# Varying a minibinder against a putative thioredoxin

The target was a putative thioredoxin from Phytophthora cinnamomi.

Target sequence: MLIEIKTPEDFNGAISEKQLITVQFSAPRCGGCKMVTPKVMQVAENEFLAVKFLNVSTEELENVCEEIGVDWFPAFRVC

Starting binder sequence: SALHIRTEIRIQYSIVKLLVEEQGKGVDILKKMFKLVNKVEKADDKDMKELLKILKDFNKLFKKFFKENP

Predicted structure:
């Protein structure tokens, strides 16, 4: 399950959890992001069951993307 | 931590592998990625410099894959 993060507070809360967190960073009108999302959902449900998967859009959370240094999409960080 | 670095590489590799299988493109990049997967699996947990270098190199290939196969 890929959880959409909409606020910086929700982002900070999610990455503070004890389990492994994978964050997909995406942008609007990103062809690679469109391709990747179904595969992310597939690996999340079938291979990486102990990992929680989040999506962060630069459109909604630009400051978070800048702070982490994400300058190309799609990008992935494990927390 | 070594677990976080290996997991990041494993997840990205699995995603690209599924895309290559679906599209039939990017096999050369996938082969290079697999070499880095083997390297990160063999790396010492305490050698953070090597683990981070492998991750940096892997992420360059990940970016390249999406650049060349839009």
């Amino acid at each position: 399950m890929l959880i959409e993060i909409k606020t910086p507070e929700d982002f900070n809360g999610a990455i503070s959890e004890k389990q492994l967190i994978t964050v997909q960073f995406s942008a609007p009108r990103c062809g690679g992001c469109k391709m990747v999302t179904p595969k992310v959902m597939q690996v999340a449900e079938n291979e990486f069951l102990a990992v929680k998967f989040l999506n962060v859009s630069t459109e909604e959370l630009e400051n978070v993307c800048e702070e982490i240094g994400v300058d190309w999409f799609p990008a992935f960080r494990v927390c | 931590s070594a677990l976080h670095i290996r997991t990041e590489i494993r997840i990205q590799y699995s995603i690209v592998k599924l895309l290559v299988e679906e599209q039939g493109k990017g096999v050369d990049i996938l082969k290079k990625m697999f070499k880095l997967v083997n390297k990160v699996e063999k790396a010492d947990d305490k050698d953070m410099k090597e683990l981070l270098k492998i991750l940096k190199d892997f992420n360059k290939l990940f970016k390249k894959f999406f650049k060349e196969n839009p």

All structures here were modeled, so every effect on binding is a prediction, not a measurement.

## 1. Binder positions 8 and 62

This variant put aspartate in place of Glu8 and leucine in place of Phe62. Glu8, in helix 1, touched target Arg77 and Val78 and hydrogen-bonded to the Val78 backbone; Phe62, in helix 3, met target Phe76.

Predicted affinity declined sharply, and the starting design remained the incumbent. Asp8 retained only a Val78 contact, perhaps being too short for the hydrogen bond. Leu62 met target Trp72 instead of Phe76, and binder His4 lost its hydrogen bond to the target's Cys79 backbone.

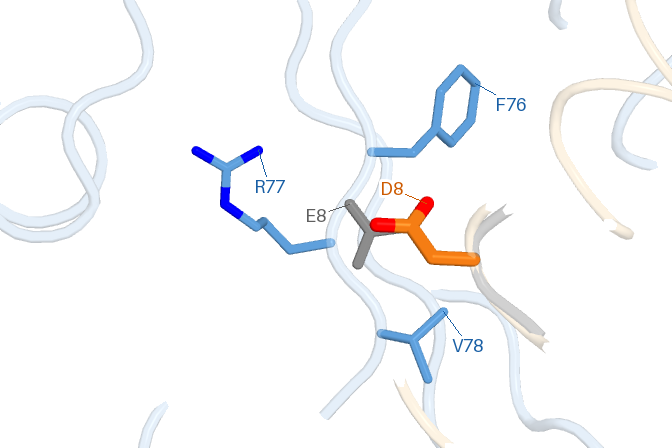
Aspartate (orange) in place of Glu8 (gray), with target Phe76, Arg77 and Val78 (blue). In every panel, a dashed line is a polar contact in that particular model; some don't hold up in repeat predictions, and the text doesn't count them.

## 2. Binder positions 11 and 18

Helix 1 received methionine in place of Ile11, which nestled against target Thr22, Phe48 and Phe53, and isoleucine in place of Leu18, which touched target Lys39 and Gln42.

The model judged binding worse than the incumbent's. Met11 added Phe76 to its contacts, while Ile18 lost Gln42. Either that loss or the cost of ordering a flexible methionine could have been responsible.

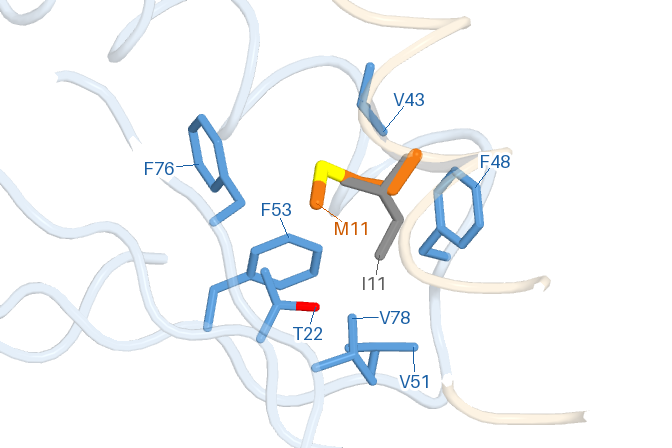
Methionine in place of Ile11, with target Thr22, Phe48, Phe53 and Phe76.

## 3. Binder positions 15 and 23

Glutamate went in place of Ile15, which lay against target Val36, Val40 and Phe76, and histidine in place of Gln23, which only grazed target Met35.

Relative to the incumbent, this variant was expected to bind far worse. It could not be placed reliably on the target, so its contacts were unknown. The likeliest cause was the cost of burying a charge among hydrophobic side chains.

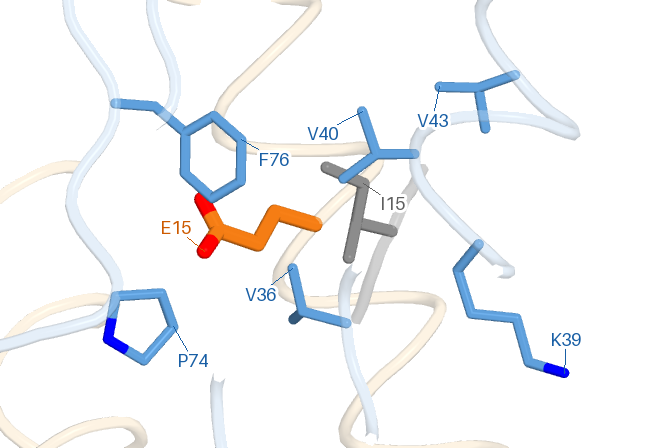
Glutamate in place of Ile15, laid onto the earlier design's pose, with target Val36, Val40 and Phe76.

## 4. Binder positions 8 and 14

Here isoleucine stood in place of Glu8, the hydrogen-bond partner of target Val78, and glutamine in place of Ser14, which hydrogen-bonded to target Glu47.

The modeled hold on the target became looser. Ile8 touched target Phe76 and Val78, and Gln14 touched Glu47 and Phe48, but both hydrogen bonds vanished, as did that of binder His4. Packing apparently did not repay the lost polar interactions.

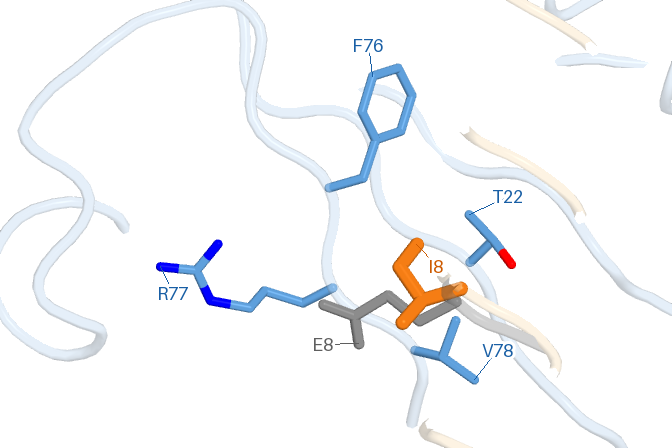
Isoleucine in place of Glu8, with target Phe76, Arg77 and Val78.

## 5. Binder positions 19 and 63

The replacements were tryptophan in place of Leu19, which contacted target Met35 and Lys39, and valine in place of Lys63, which rested against target Trp72.

Together they compromised predicted affinity. Val63 still met Trp72, and Trp19 additionally reached target Val36, but binder Phe66 lost target Gly32 and Met35. The large indole ring may have crowded Phe66 away.

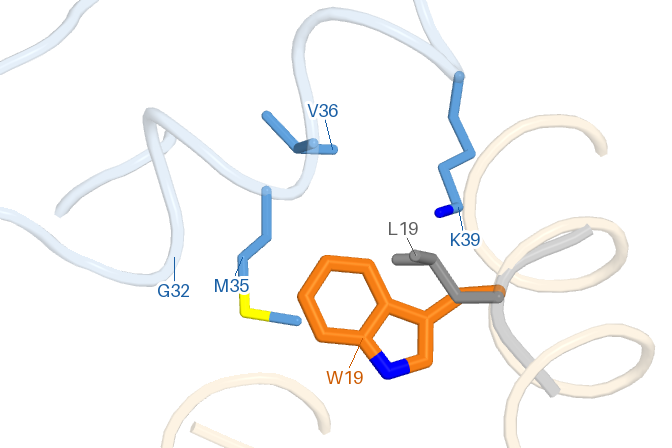
Tryptophan in place of Leu19, with target Gly32, Met35, Val36 and Lys39.

## 6. Binder positions 8 and 11

This variant carried tyrosine in place of Glu8, beside target Arg77 and Val78, and threonine in place of Ile11, beside target Thr22, Phe48 and Phe53.

The model estimated that binding diminished. Tyr8 touched target Phe76 and Val78 without the backbone hydrogen bond, and binder His4 again lost its own. Thr11 kept only Phe48, suggesting that it was too small and polar for this pocket.

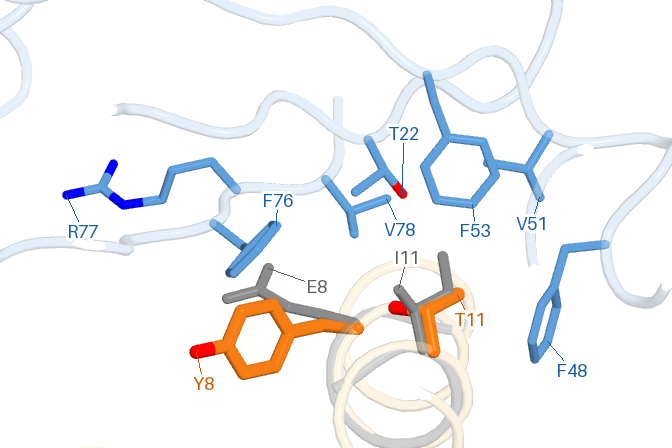
Threonine in place of Ile11 and tyrosine in place of Glu8, with target Thr22, Phe48, Phe53 and Val78.

## 7. Binder positions 4 and 44

Arginine was put in place of His4, which touched target Leu20, Val78 and Cys79 and hydrogen-bonded to the Cys79 backbone. Lysine went in place of Asp44, a loop residue with no lasting target contact.

Predicted affinity improved, making this variant the incumbent. Arg4 touched only Val78 and Cys79, without the hydrogen bond, and Lys44 made no persistent contact. The contacts did not explain the gain, though the more positive charge might have suited the target's acidic residues.

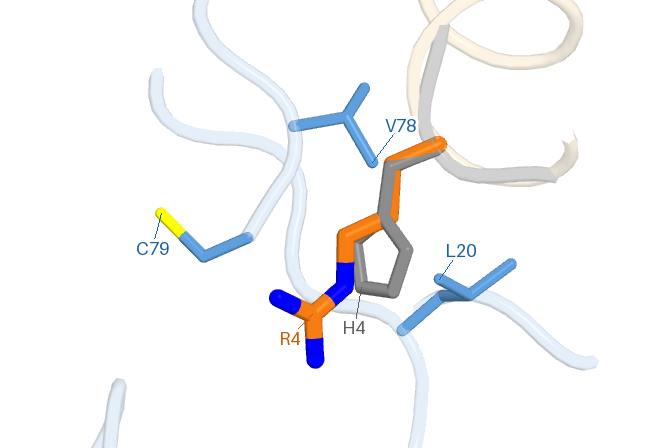
Arginine in place of His4, with target Leu20, Val78 and Cys79.

## 8. Binder positions 3 and 4

The beginning of helix 1 received tyrosine in place of Leu3, which met target Leu20, and glycine in place of Arg4, which met target Val78 and Cys79.

Modeled binding was judged worse than the incumbent's. Tyr3 preserved the Leu20 contact, but Gly4 merely brushed Val78. Lacking a side chain, glycine offered little packing surface and may also have loosened the helix.

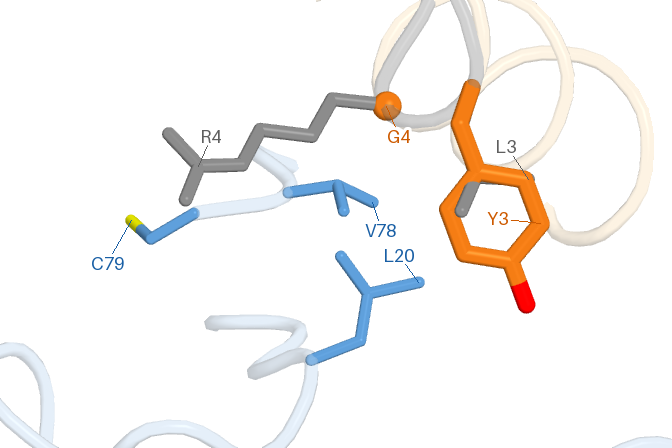
Glycine in place of Arg4 and tyrosine in place of Leu3, with target Leu20, Val78 and Cys79.

## 9. Binder positions 3 and 4

The same positions took isoleucine in place of Leu3, next to target Leu20, and proline in place of Arg4, next to target Val78 and Cys79.

This variant was expected to bind better and became the incumbent. Ile3 kept Leu20, Pro4 touched only Val78, and binder Phe62 gained target Trp72. Proline is often accommodated in a helix's first turn, where its rigid ring may have steadied the backbone, but neither replacement was tested alone.

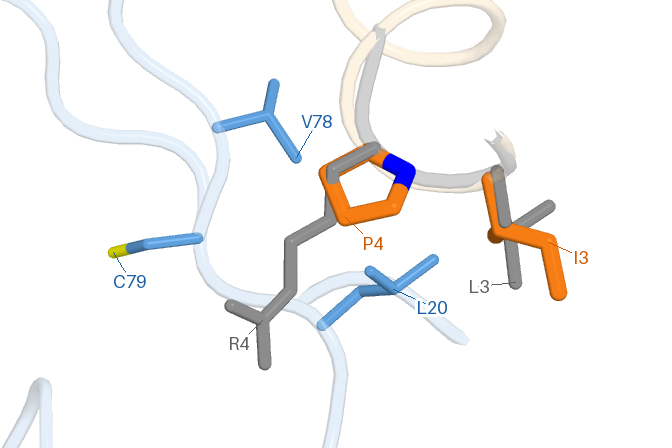
Proline in place of Arg4 and isoleucine in place of Leu3, with target Leu20, Val78 and Cys79.

## 10. Binder positions 22 and 62

Tryptophan went in place of Glu22, which formed a salt bridge with target Lys39, and tyrosine in place of Phe62, which now lay against target Trp72, Pro74 and Phe76.

The predicted hold was far looser than the incumbent's. Trp22 touched Lys39 but could not pair with its charge. Tyr62 kept the ring's contacts and added a hydrogen bond to the Pro74 backbone, which may not have offset the lost salt bridge or the cost of burying a hydroxyl.

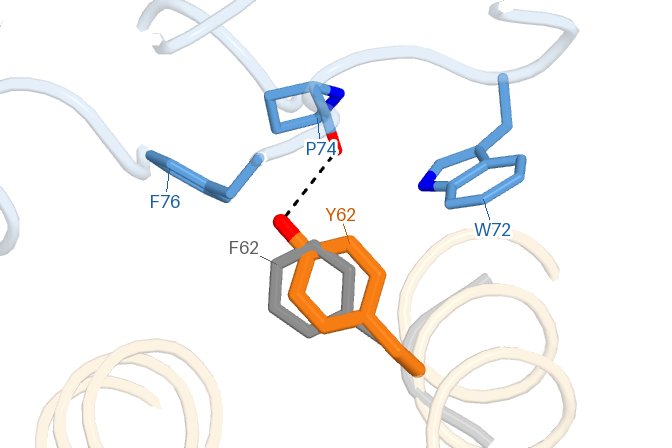
Tyrosine in place of Phe62, with target Trp72, Pro74 and Phe76.

## 11. Binder positions 62 and 66

Helix 3 received methionine in place of Phe62, which touched target Trp72, Pro74 and Phe76, and valine in place of Phe66, which touched target Gly32, Met35, Val36 and Pro74.

Predicted affinity was roughly conserved, and the incumbent stayed. Met62 kept only Trp72 and Val66 only Pro74, while binder Ile15 gained target Lys39 and Val43. Closer packing by helix 1 may have compensated; evidently the two rings were not indispensable.

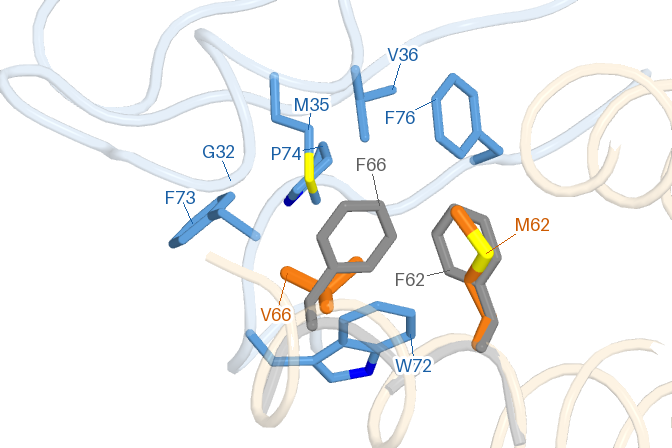
Valine in place of Phe66 and methionine in place of Phe62, with target Met35, Trp72, Pro74 and Phe76.

## 12. Binder positions 8 and 34

The replacements were glutamine in place of Glu8, which hydrogen-bonded to the target's Val78 backbone, and lysine in place of Phe34, a helix 2 residue without sustained target contact.

The model estimated little change in binding, so neither was carried forward. Lys34 stayed clear of the interface. Gln8 touched Val78 and hydrogen-bonded to the target's Phe76 backbone instead, suggesting that reaching this strand with a polar group mattered more than charge.

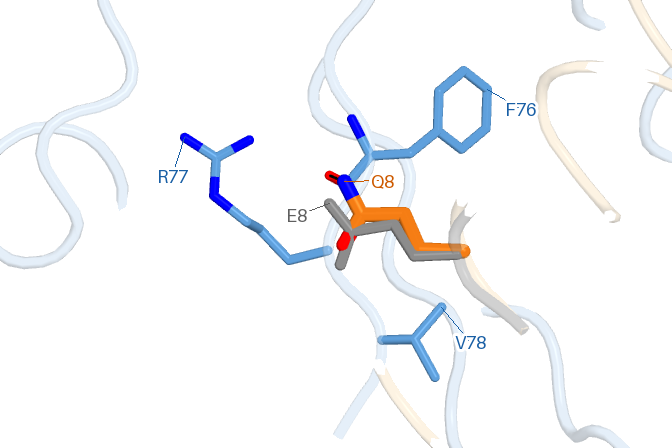
Glutamine in place of Glu8, with target Phe76, Arg77 and Val78.

## 13. Binder positions 11 and 63

This variant had phenylalanine in place of Ile11, which sat against target Thr22, Phe48 and Phe53, and valine in place of Lys63, beside target Trp72.

Computed affinity fell steeply. Val63 kept Trp72, and Phe11 added target Val40, Val43 and Phe76, but the binder shifted. Its Thr7, Ile15 and Phe62 lost target Leu20, Phe76 and Trp72, respectively. The ring was probably too bulky to fit without displacing the helix.

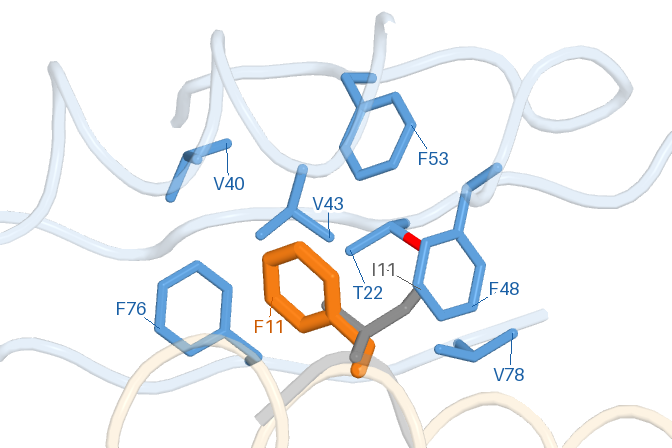
Phenylalanine in place of Ile11, with target Thr22, Val40, Val43, Phe48, Phe53 and Phe76.

## 14. Binder positions 4 and 11

Glutamine stood in place of Pro4, which touched target Val78, and threonine in place of Ile11, in the pocket of target Thr22, Phe48 and Phe53.

The model rated binding far worse than the incumbent's. Gln4 added target Cys79, but Thr11 retained only Phe53. As in variant 6, threonine seemed to underfill the pocket, and losing proline may have compounded the cost.

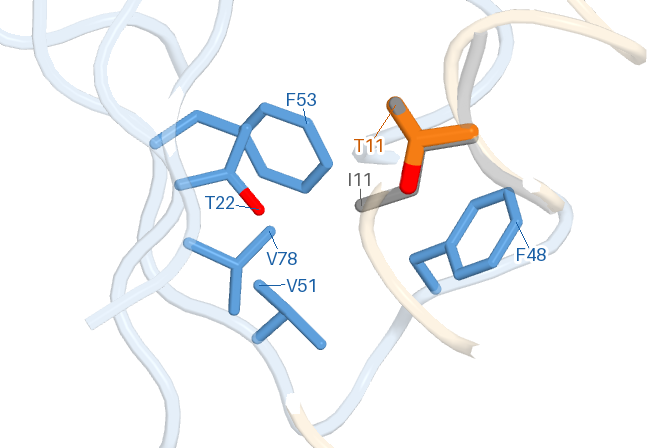
Threonine in place of Ile11, with target Thr22, Phe48 and Phe53.

## 15. Binder positions 4 and 10

Phenylalanine went in place of Pro4, beside target Val78, and valine in place of Arg10, which leaned on target Phe48.

Relative to the incumbent, weaker binding was expected. Val10 kept Phe48, and Phe4 spread across target Leu20, Val78 and Cys79. However, binder Thr7 lost Leu20 and binder Phe62 lost target Trp72, so the new ring may have gained its contacts at the expense of others.

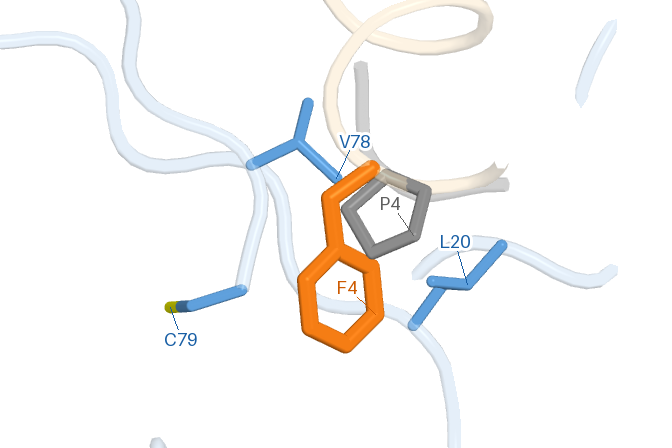
Phenylalanine in place of Pro4, with target Leu20, Val78 and Cys79.

## 16. Binder positions 8 and 19

The binder received threonine in place of Glu8, which engaged target Arg77 and Val78, and tryptophan in place of Leu19, which touched target Met35 and Lys39.

The modeled hold loosened greatly. Thr8 touched only Val78, seemingly too short to hydrogen-bond to the strand. Trp19 traded Lys39 for target Val36, and binder Phe66 again lost Met35, consistent with crowding. Binder Thr7 also lost target Leu20.

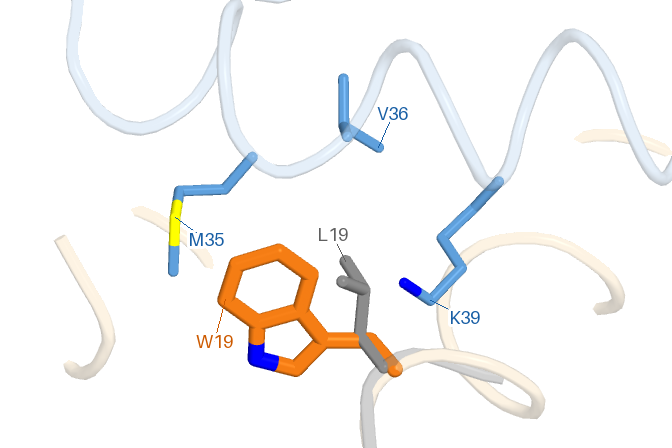
Tryptophan in place of Leu19, with target Met35, Val36 and Lys39.

## 17. Binder positions 19 and 62

This variant placed methionine in place of Leu19, next to target Met35 and Lys39, and isoleucine in place of Phe62, next to target Trp72, Pro74 and Phe76.

Predicted affinity was compromised. Met19 added target Val36, while binder Phe66 lost target Gly32 and Met35, and Ile62 scarcely reached Trp72. Helix 3 may have been poorly seated, although variant 11 had shown that fewer contacts there need not be costly.

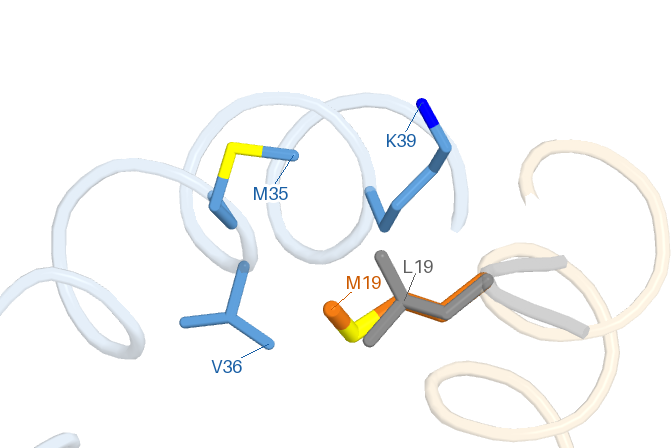
Methionine in place of Leu19, with target Met35, Val36 and Lys39.

## What the predictions favored for this target

The best design was variant 9, with isoleucine in place of Leu3, proline in place of His4 and lysine in place of Asp44. Its interface was modeled with confidence, and its predicted binding was far better than the starting design's.

Final binder sequence: SAIPIRTEIRIQYSIVKLLVEEQGKGVDILKKMFKLVNKVEKAKDKDMKELLKILKDFNKLFKKFFKENP

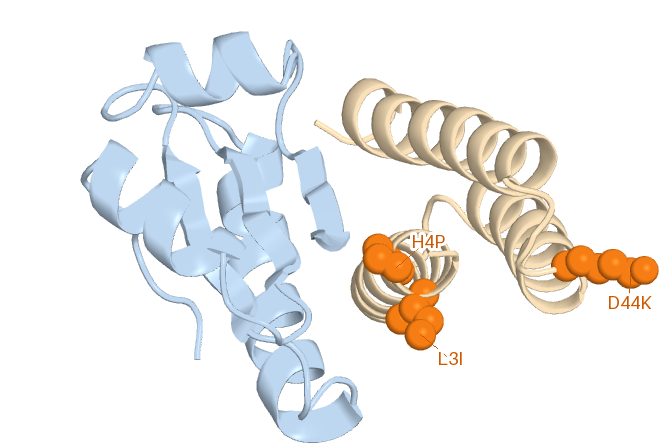
The final complex, with the target pale blue, the binder pale orange and side chains differing from the start as orange spheres.

Because replacements came in pairs, preferences at single positions remained inferences. The predictions favored medium-sized hydrophobic side chains along helix 1: Ile11 against target Thr22, Phe48 and Phe53, Ile15 against target Val36, Val40 and Phe76, and Leu19 against target Met35 and Lys39. At the helix's beginning, compact Ile3 and Pro4 suited target Leu20 and Val78.

Around this core, the predictions favored glutamate or glutamine at binder position 8, long enough to hydrogen-bond to the target's backbone. They also supported keeping the binder's Ser14 hydrogen bond to target Glu47 and its Glu22 salt bridge to target Lys39. In helix 3, Phe62 and Phe66 covered the target surface around Trp72, Pro74 and Met35. Methionine and valine together were tolerated there, whereas variants with leucine, isoleucine or tyrosine at position 62 fared worse.

The predictions argued against a charge at binder position 15, a smaller, bulkier or more flexible residue at 11, longer side chains at 19, and glycine or phenylalanine at 4. Extra contacts from one side chain were a poor guide, since they often came with losses elsewhere.